How does an antibody grip a helical surface where greasy side chains sit among charges of both signs? It has to cover the hydrocarbon while leaving each charge either a partner or access to water. That is the problem at this site on a putative bacterial pterin-4-alpha-carbinolamine dehydratase.

The target sequence: MEKLRKEEAQDLIKRLKNWKLQDEQISAQWQFTDFTEAMVFINKVAILAERHGHHPEIFNVYNRVRLTLTTHDAGGLTQKDFDLAMAIDELLS

The starting antibody Fv: VH: QVQLQQWGAGLLKPSETLSLTCAVYGGSFSGYHWSWIRQPPGKGLEWIGEILSSGIIVYNPSLKSRVTMSVDTSKNQFSLKVSSVTAADTAVYFCARIPKGLIGIDVWGKGTTVTVSS VL: QSVLTQPPSASGTPGQRVSISCSGSSSNIGRSTVWWYQQLPGTAPKLLIFENNKRPSGVPDRFSGSKSGTSASLAISGLRSEDEADYYCAALDVRLLSTVFGTGTKVTVL

Predicted complex (target, then binder):
Amino acid sequence: MEKLRKEEAQDLIKRLKNWKLQDEQISAQWQFTDFTEAMVFINKVAILAERHGHHPEIFNVYNRVRLTLTTHDAGGLTQKDFDLAMAIDELLS
Amino acid sequence: QVQLQQWGAGLLKPSETLSLTCAVYGGSFSGYHWSWIRQPPGKGLEWIGEILSSGIIVYNPSLKSRVTMSVDTSKNQFSLKVSSVTAADTAVYFCARIPKGLIGIDVWGKGTTVTVSS
Amino acid sequence: QSVLTQPPSASGTPGQRVSISCSGSSSNIGRSTVWWYQQLPGTAPKLLIFENNKRPSGVPDRFSGSKSGTSASLAISGLRSEDEADYYCAALDVRLLSTVFGTGTKVTVL
Repeated sequence: MEKLRKEEAQDLIKRLKNWKLQDEQISAQWQFTDFTEAMVFINKVAILAERHGHHPEIFNVYNRVRLTLTTHDAGGLTQKDFDLAMAIDELLS
Repeated sequence: QVQLQQWGAGLLKPSETLSLTCAVYGGSFSGYHWSWIRQPPGKGLEWIGEILSSGIIVYNPSLKSRVTMSVDTSKNQFSLKVSSVTAADTAVYFCARIPKGLIGIDVWGKGTTVTVSS
Repeated sequence: QSVLTQPPSASGTPGQRVSISCSGSSSNIGRSTVWWYQQLPGTAPKLLIFENNKRPSGVPDRFSGSKSGTSASLAISGLRSEDEADYYCAALDVRLLSTVFGTGTKVTVL
């Protein structure tokens, strides 16, 4: 998997809803009604990650979730990061 | 050269429980997702569900809670149960292998014909 | 019920090119790779095309796949009598967290 150029990543981030690009990573966060809804979202993300063979960092406190994507083996962002982020956006729409 | 061998009762009465087993030979059990698919006579393919390599199980929402899948890693086997069967559950049932990190099937079992009497 | 739509049949004479469409949505073909399976009469399906356009070993190069937007296509060039089969597309639907199959296309060699 080939590392994206900064211009490519900047173009791809425009197709995402709530994701920010910084320091070779993309991240997004959400606030849910309660812990149960946050955990339902996290479990759906886990299924998508397993089917894509690509996994985010997942941070959760109560009803807040932050996801961070990067490709460690490439030392930055790849198309896999954006594909999974787009799938996660579609999950919520 | 991996092979999937499947077996189970082929003739059921309405309200009985369908039970099928698939065993994996000639290849690794770990590193794969395992799935069941069915095909009613003269009709297309319907995904029943999938046991992910992590142990997470995902079911087709339209089959509701009638379906249970399980795995026995000590025997390299996975199983399907469909409770309260009706004539609509008459189909050929296939077990299948999905490589970890991919979404599609690379190896199919030969199929088991299940008939539910009317 | 989320199903990918395929034409029910397609036909050609030996040597011709046949194309099979597969129509889906943003939640499946639009966000997932497309896989194609060939089912010869009386047999289990067999992997034909994976990840939109790749052929596994042993599949002749007269089979090709493509994907654009929410649609995909399988093409069979140089049609042969042994190609007479049912063909199914498949993709992951990210909203249903489920694999969805196409309705199937019966290819007849005339």

Binder residues are marked HC or LC for heavy or light chain, and are numbered sequentially along each chain. Every structure here is modeled, and every verdict on binding is computed from those models rather than measured.

At the start, HC I56, HC V58, LC V94 and LC L97 cover the target's hydrophobic I47 and L48. Target R51 is surrounded by HC E50, HC I103, LC L92 and LC T99, while the light-chain loops meet target E90.

Is binding to the target enhanced by HC L102→D / LC S26→N?

Yes, it is predicted to be enhanced, and this mutant becomes the current lead. HC D102 only grazes target R51, as the leucine does, and LC N26 trades the serine's hydrogen bond to target E90 for a glancing contact. Aspartate might attract the arginine from a distance, but the contacts do not explain the gain.

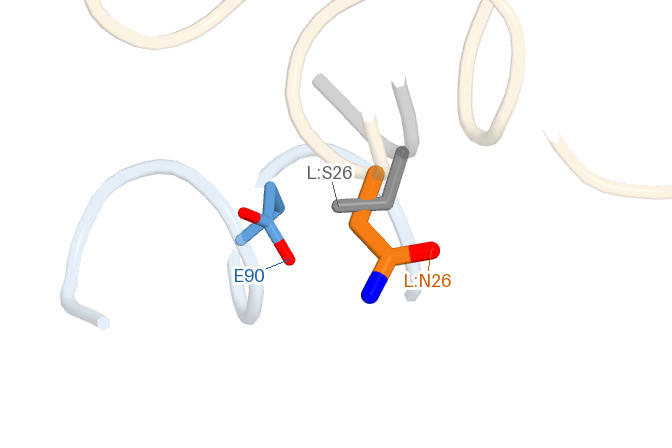
LC S26→N beside target E90, with the old side chain gray, the new one orange and the target's residues blue. Throughout, dashed lines are the polar contacts of just the one model drawn; the description keeps to bonds found in a majority of the models.

Does HC S54→E / LC R31→L / LC L92→K bind more tightly than the current lead?

No, predicted binding is far weaker, and the mutant cannot be placed reliably. In the lead, LC R31 forms a salt bridge with target E90, which leucine cannot do. The other substitutions put a lysine by target R51 and a glutamate near target E50, so repulsion between like charges may contribute.

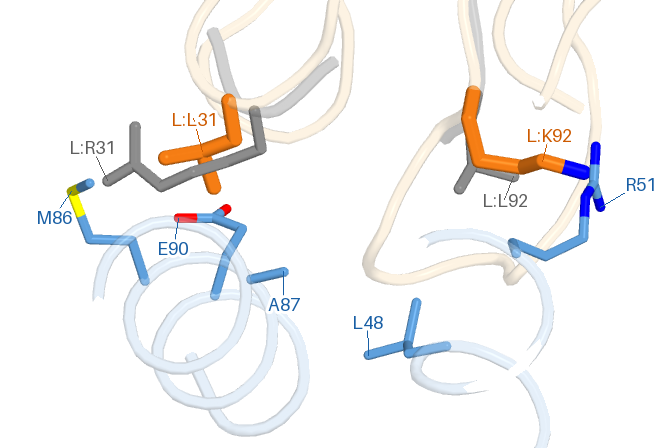
LC R31→L / LC L92→K laid onto the earlier design's pose, with target L48, R51, M86, A87 and E90.

Tighter or looser binding after LC N26→D / LC S27→G?

Much looser, by prediction, with no dependable model of the complex. In the lead, LC N26 skims target E90 and LC S27 rests against it. Aspartate plausibly repels that glutamate, while glycine removes a side chain and may make the loop more flexible.

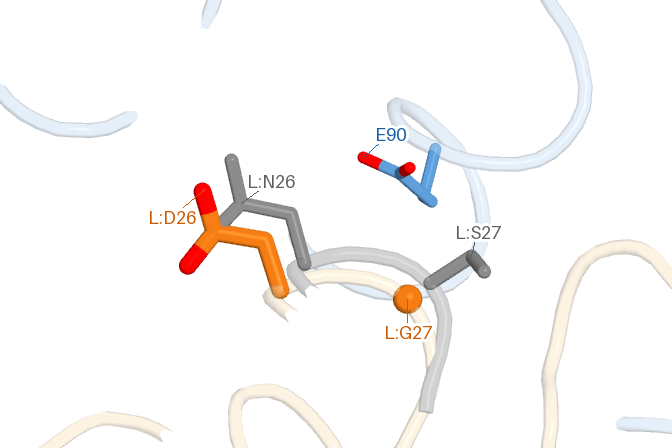
LC N26→D / LC S27→G beside target E90.

Suppose someone swaps in HC S54→T / LC L92→I / LC V94→T. Is that an upgrade for binding?

No, it is a large predicted downgrade, and the binding geometry is uncertain. In the lead, LC V94 lies against target L48 and E90, LC L92 against target R51, and HC S54 just reaches target E50. A hydroxyl beside target L48, or a shifted branch beside R51, could spoil a close fit, though neither is tested alone.

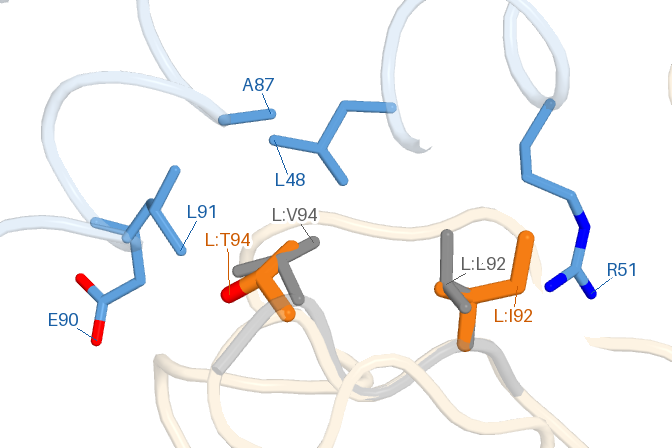
LC L92→I / LC V94→T superimposed on the earlier design's pose, with target L48, R51, A87, E90 and L91.

Can you tell me whether binding gets worse or better with HC S54→R / LC L92→W?

Much worse, the prediction says. LC W92 keeps the contact with target R51 and reaches I47, and HC I103 gains a backbone hydrogen bond to R51. However, HC R54 lacks even the serine's faint contact with target E50, and LC R95 stops leaning on target S93. These small losses hardly explain the drop, although tryptophan's bulk may strain the fit.

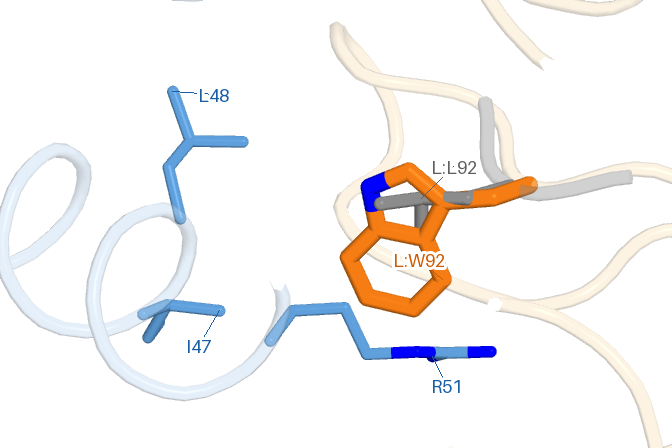
LC L92→W among target I47, L48 and R51.

How would you describe the impact of HC I103→D / LC R95→Q on binding?

Strongly negative in the model, which settles on no clear arrangement. In the lead, HC I103 presses against target R51, while LC R95 forms a salt bridge with target E90 and hydrogen bonds to the backbone of E90 and S93. Glutamine gives up the charge, and aspartate gives up hydrocarbon that probably suits the long stem of R51. Either loss could matter.

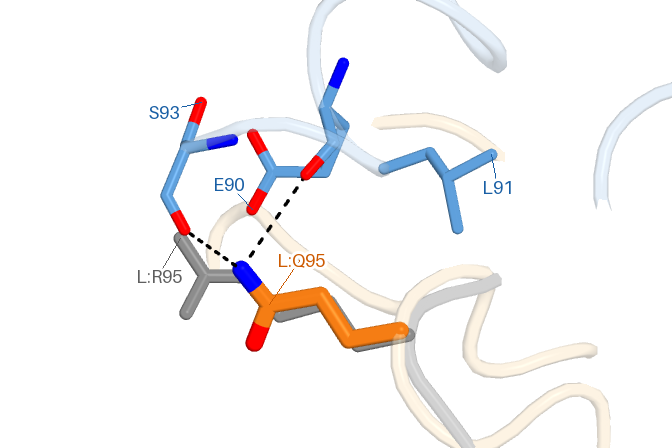
LC R95→Q beside target E90, L91 and S93.

Is binding enhanced by HC I56→L / LC R31→K?

No, it is predicted to be greatly diminished. LC K31 preserves the packing with target M86 and E90, salt bridge included. HC L56 only brushes target A46 and I47, where isoleucine sits firmly on I47, and LC R95 loses its packing against target S93. Looser packing may contribute, but the lysine cannot be cleared just because its contacts look similar.

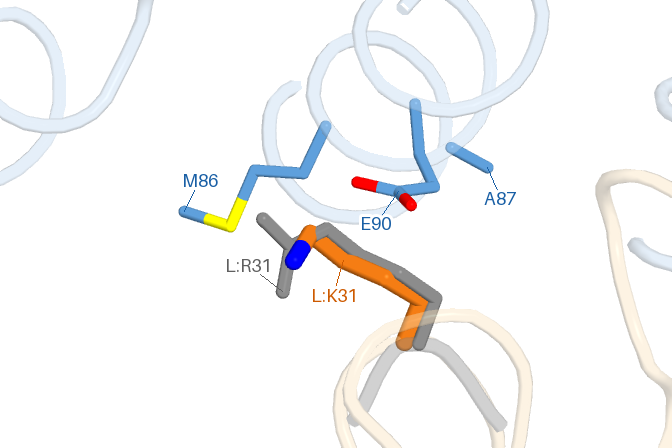
LC R31→K next to target M86, A87 and E90.

Does HC G101→K / LC S27→G / LC R31→S hold the target more tightly than the current lead?

No, predicted binding is essentially unchanged, so the lead stays. Target E90 loses its salt bridges to LC R31 and LC R95 and most of its contact with LC position 27. HC V58 slips off target I47, and HC K101 remains peripheral. In return, HC L52 meets target R51, while HC I103 gains a backbone hydrogen bond to R51 and contact with target H52. These gains may offset the losses.

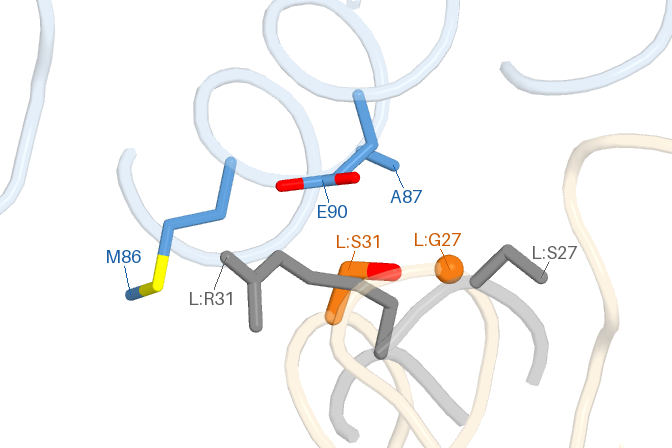
LC S27→G / LC R31→S with target M86, A87 and E90.

Is binding tighter or looser after HC S53→D / LC L92→D?

Far looser is the prediction, and no trustworthy placement emerges. HC S53 sits at the fringe of target E50, which could repel an aspartate. LC D92 might seem a natural partner for target R51, but the result suggests that a nearby opposite charge need not make up for leucine's packing.

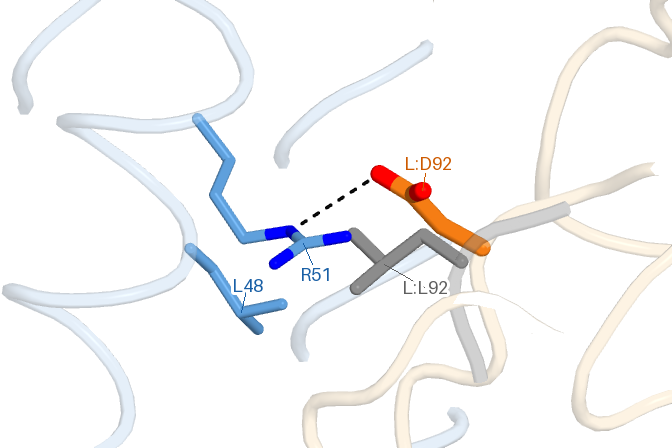
LC L92→D beside target L48 and R51.

Suppose LC S27→N / LC R31→K goes in. Is that an upgrade?

No, it is a steep computed downgrade, with the complex too uncertain to read. Both original residues contact target E90, and LC R31 also covers target M86. Lysine keeps the charge but lacks arginine's broad, flat tip. Its return in another poor mutant raises suspicion, but the bulkier asparagine could also be responsible.

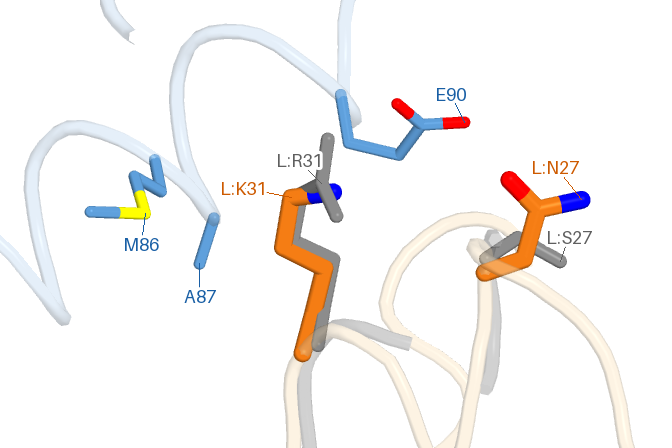
LC S27→N / LC R31→K near target M86, A87 and E90.

Does binding get worse or better with HC I103→D / LC N26→H / LC S27→R?

It is expected to get much worse, and the model offers no reliable new contacts. Aspartate again replaces the isoleucine lying against target R51, while larger side chains arrive near target E90. The repeat hints that HC position 103 needs a hydrophobic residue, though crowding in the light chain is also possible.

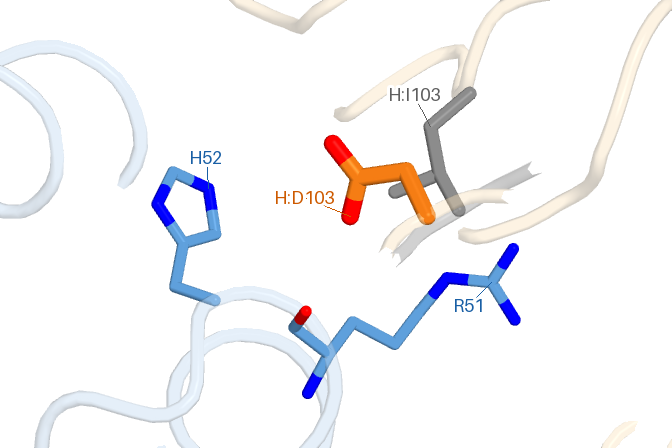
HC I103→D beside target R51 and H52.

What is the impact of HC S53→A / HC D102→L / HC I103→L on binding?

Positive, as modeled, and this mutant becomes the current lead. HC L103 keeps the packing with target R51, adds a backbone hydrogen bond to it and extends to target H52, although LC T99 loses its hydrogen bond to R51. HC A53 makes no lasting contact, and HC L102, back to the starting residue, only grazes R51. The contacts point to HC L103, but its share is not isolated.

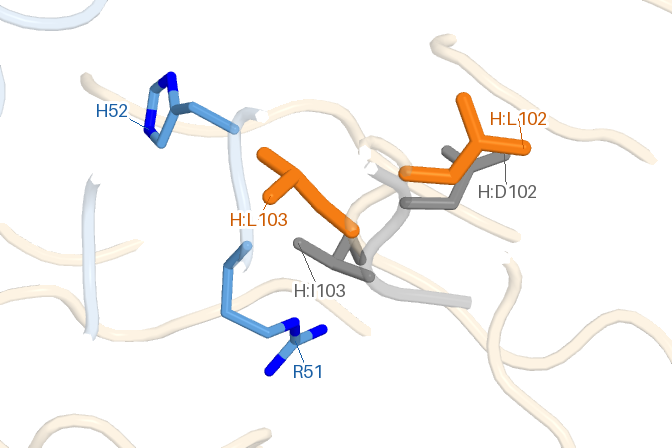
HC D102→L / HC I103→L with target R51 and H52.

Is binding to the target enhanced by HC E50→Y / LC R95→K?

Yes, predicted binding is enhanced, and both substitutions pass into the current lead. HC Y50 replaces the salt bridge to target R51 with a hydrogen bond and still lies against it, perhaps benefiting from the attraction between aromatic rings and arginine. LC K95 keeps a hydrogen bond to the backbone of target S93 but not E90, and HC I56 comes off target I47. Either substitution could supply the gain.

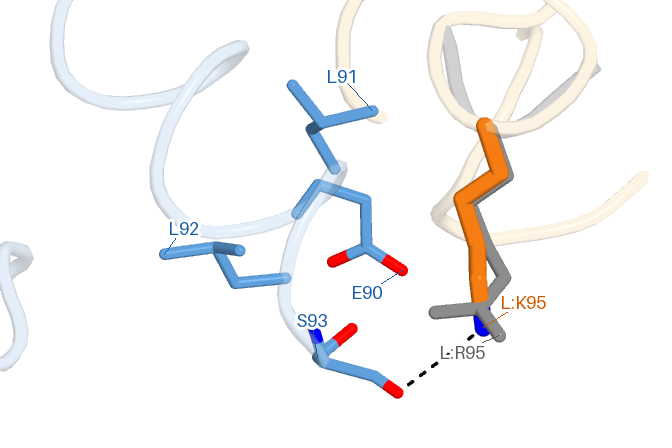
LC R95→K beside target E90, L91, L92 and S93.

Does HC Y50→F / LC R31→L bind more tightly than the current lead?

No, modeled binding is about the same, and neither substitution is kept. HC F50 loses the hydrogen bond to target R51 but stays against it and reaches target I47. LC L31 still covers target M86 and E90 without the salt bridge, and LC N26 gains a hydrogen bond to E90. The hydroxyl and the charge both appear dispensable here, perhaps because the new contacts compensate.

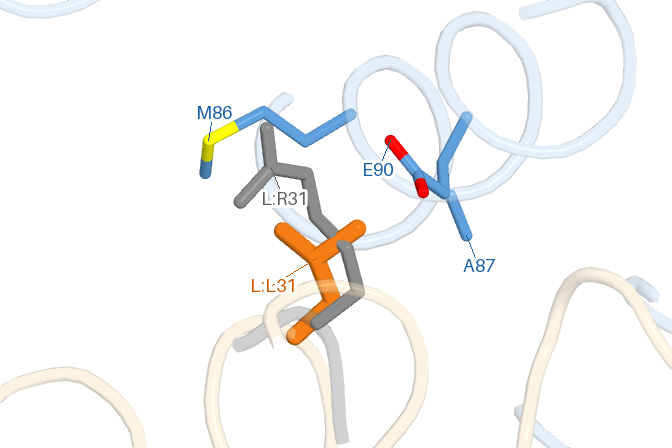
LC R31→L next to target M86, A87 and E90.

Tighter or looser after HC S54→K / HC V58→I?

Much looser, according to the prediction, so the lead stands. HC I58 contacts target I47 just as valine does, while HC K54 loses the serine's light touch on target E50 and finds no stable partner. The contacts leave so large a drop unexplained.

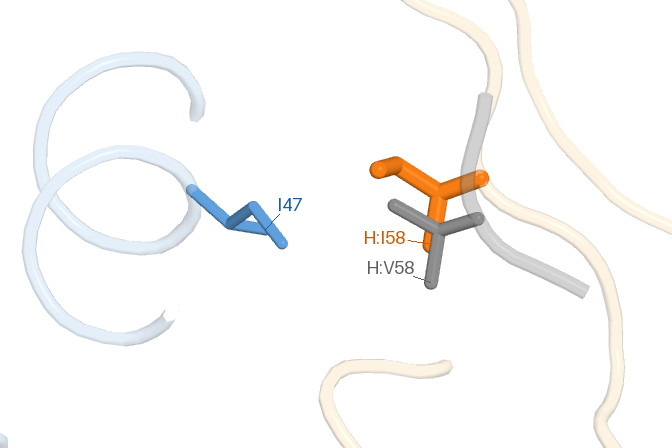
HC V58→I beside target I47.

Which design comes out best overall?

It carries HC E50→Y / HC S53→A / HC I103→L / LC S26→N / LC R95→K. Its interface is modeled with confidence, and it is predicted to bind far better than the start.

Its sequence: VH: QVQLQQWGAGLLKPSETLSLTCAVYGGSFSGYHWSWIRQPPGKGLEWIGYILASGIIVYNPSLKSRVTMSVDTSKNQFSLKVSSVTAADTAVYFCARIPKGLLGIDVWGKGTTVTVSS VL: QSVLTQPPSASGTPGQRVSISCSGSNSNIGRSTVWWYQQLPGTAPKLLIFENNKRPSGVPDRFSGSKSGTSASLAISGLRSEDEADYYCAALDVKLLSTVFGTGTKVTVL

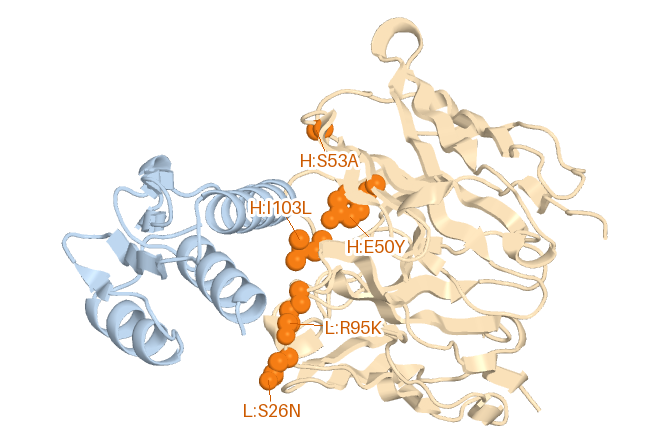
The whole final complex, with the target pale blue, the binder pale orange and the side chains that differ from the start as orange spheres.

What does this target want from a binder?

The predictions favor enclosing target R51 with an aromatic ring at HC 50 and leucines at HC 52, HC 103 and LC 92, backed by a backbone hydrogen bond from HC 103. They favor keeping hydrophobic HC V58, LC V94 and LC L97 over target I47 and L48. At the polar edge, lysine at LC 95 reaches the backbone of target S93, and arginine at LC 31 covers target M86 and E90, though its salt bridge seems optional.

The predictions disfavor mutants that replace LC L92 or HC S54, or that put aspartate at HC 103 or lysine at LC 31, although each of these is seen only alongside other substitutions. Overall, they reward closely fitted packing more consistently than added charge pairs, and even conservative swaps cannot be assumed safe.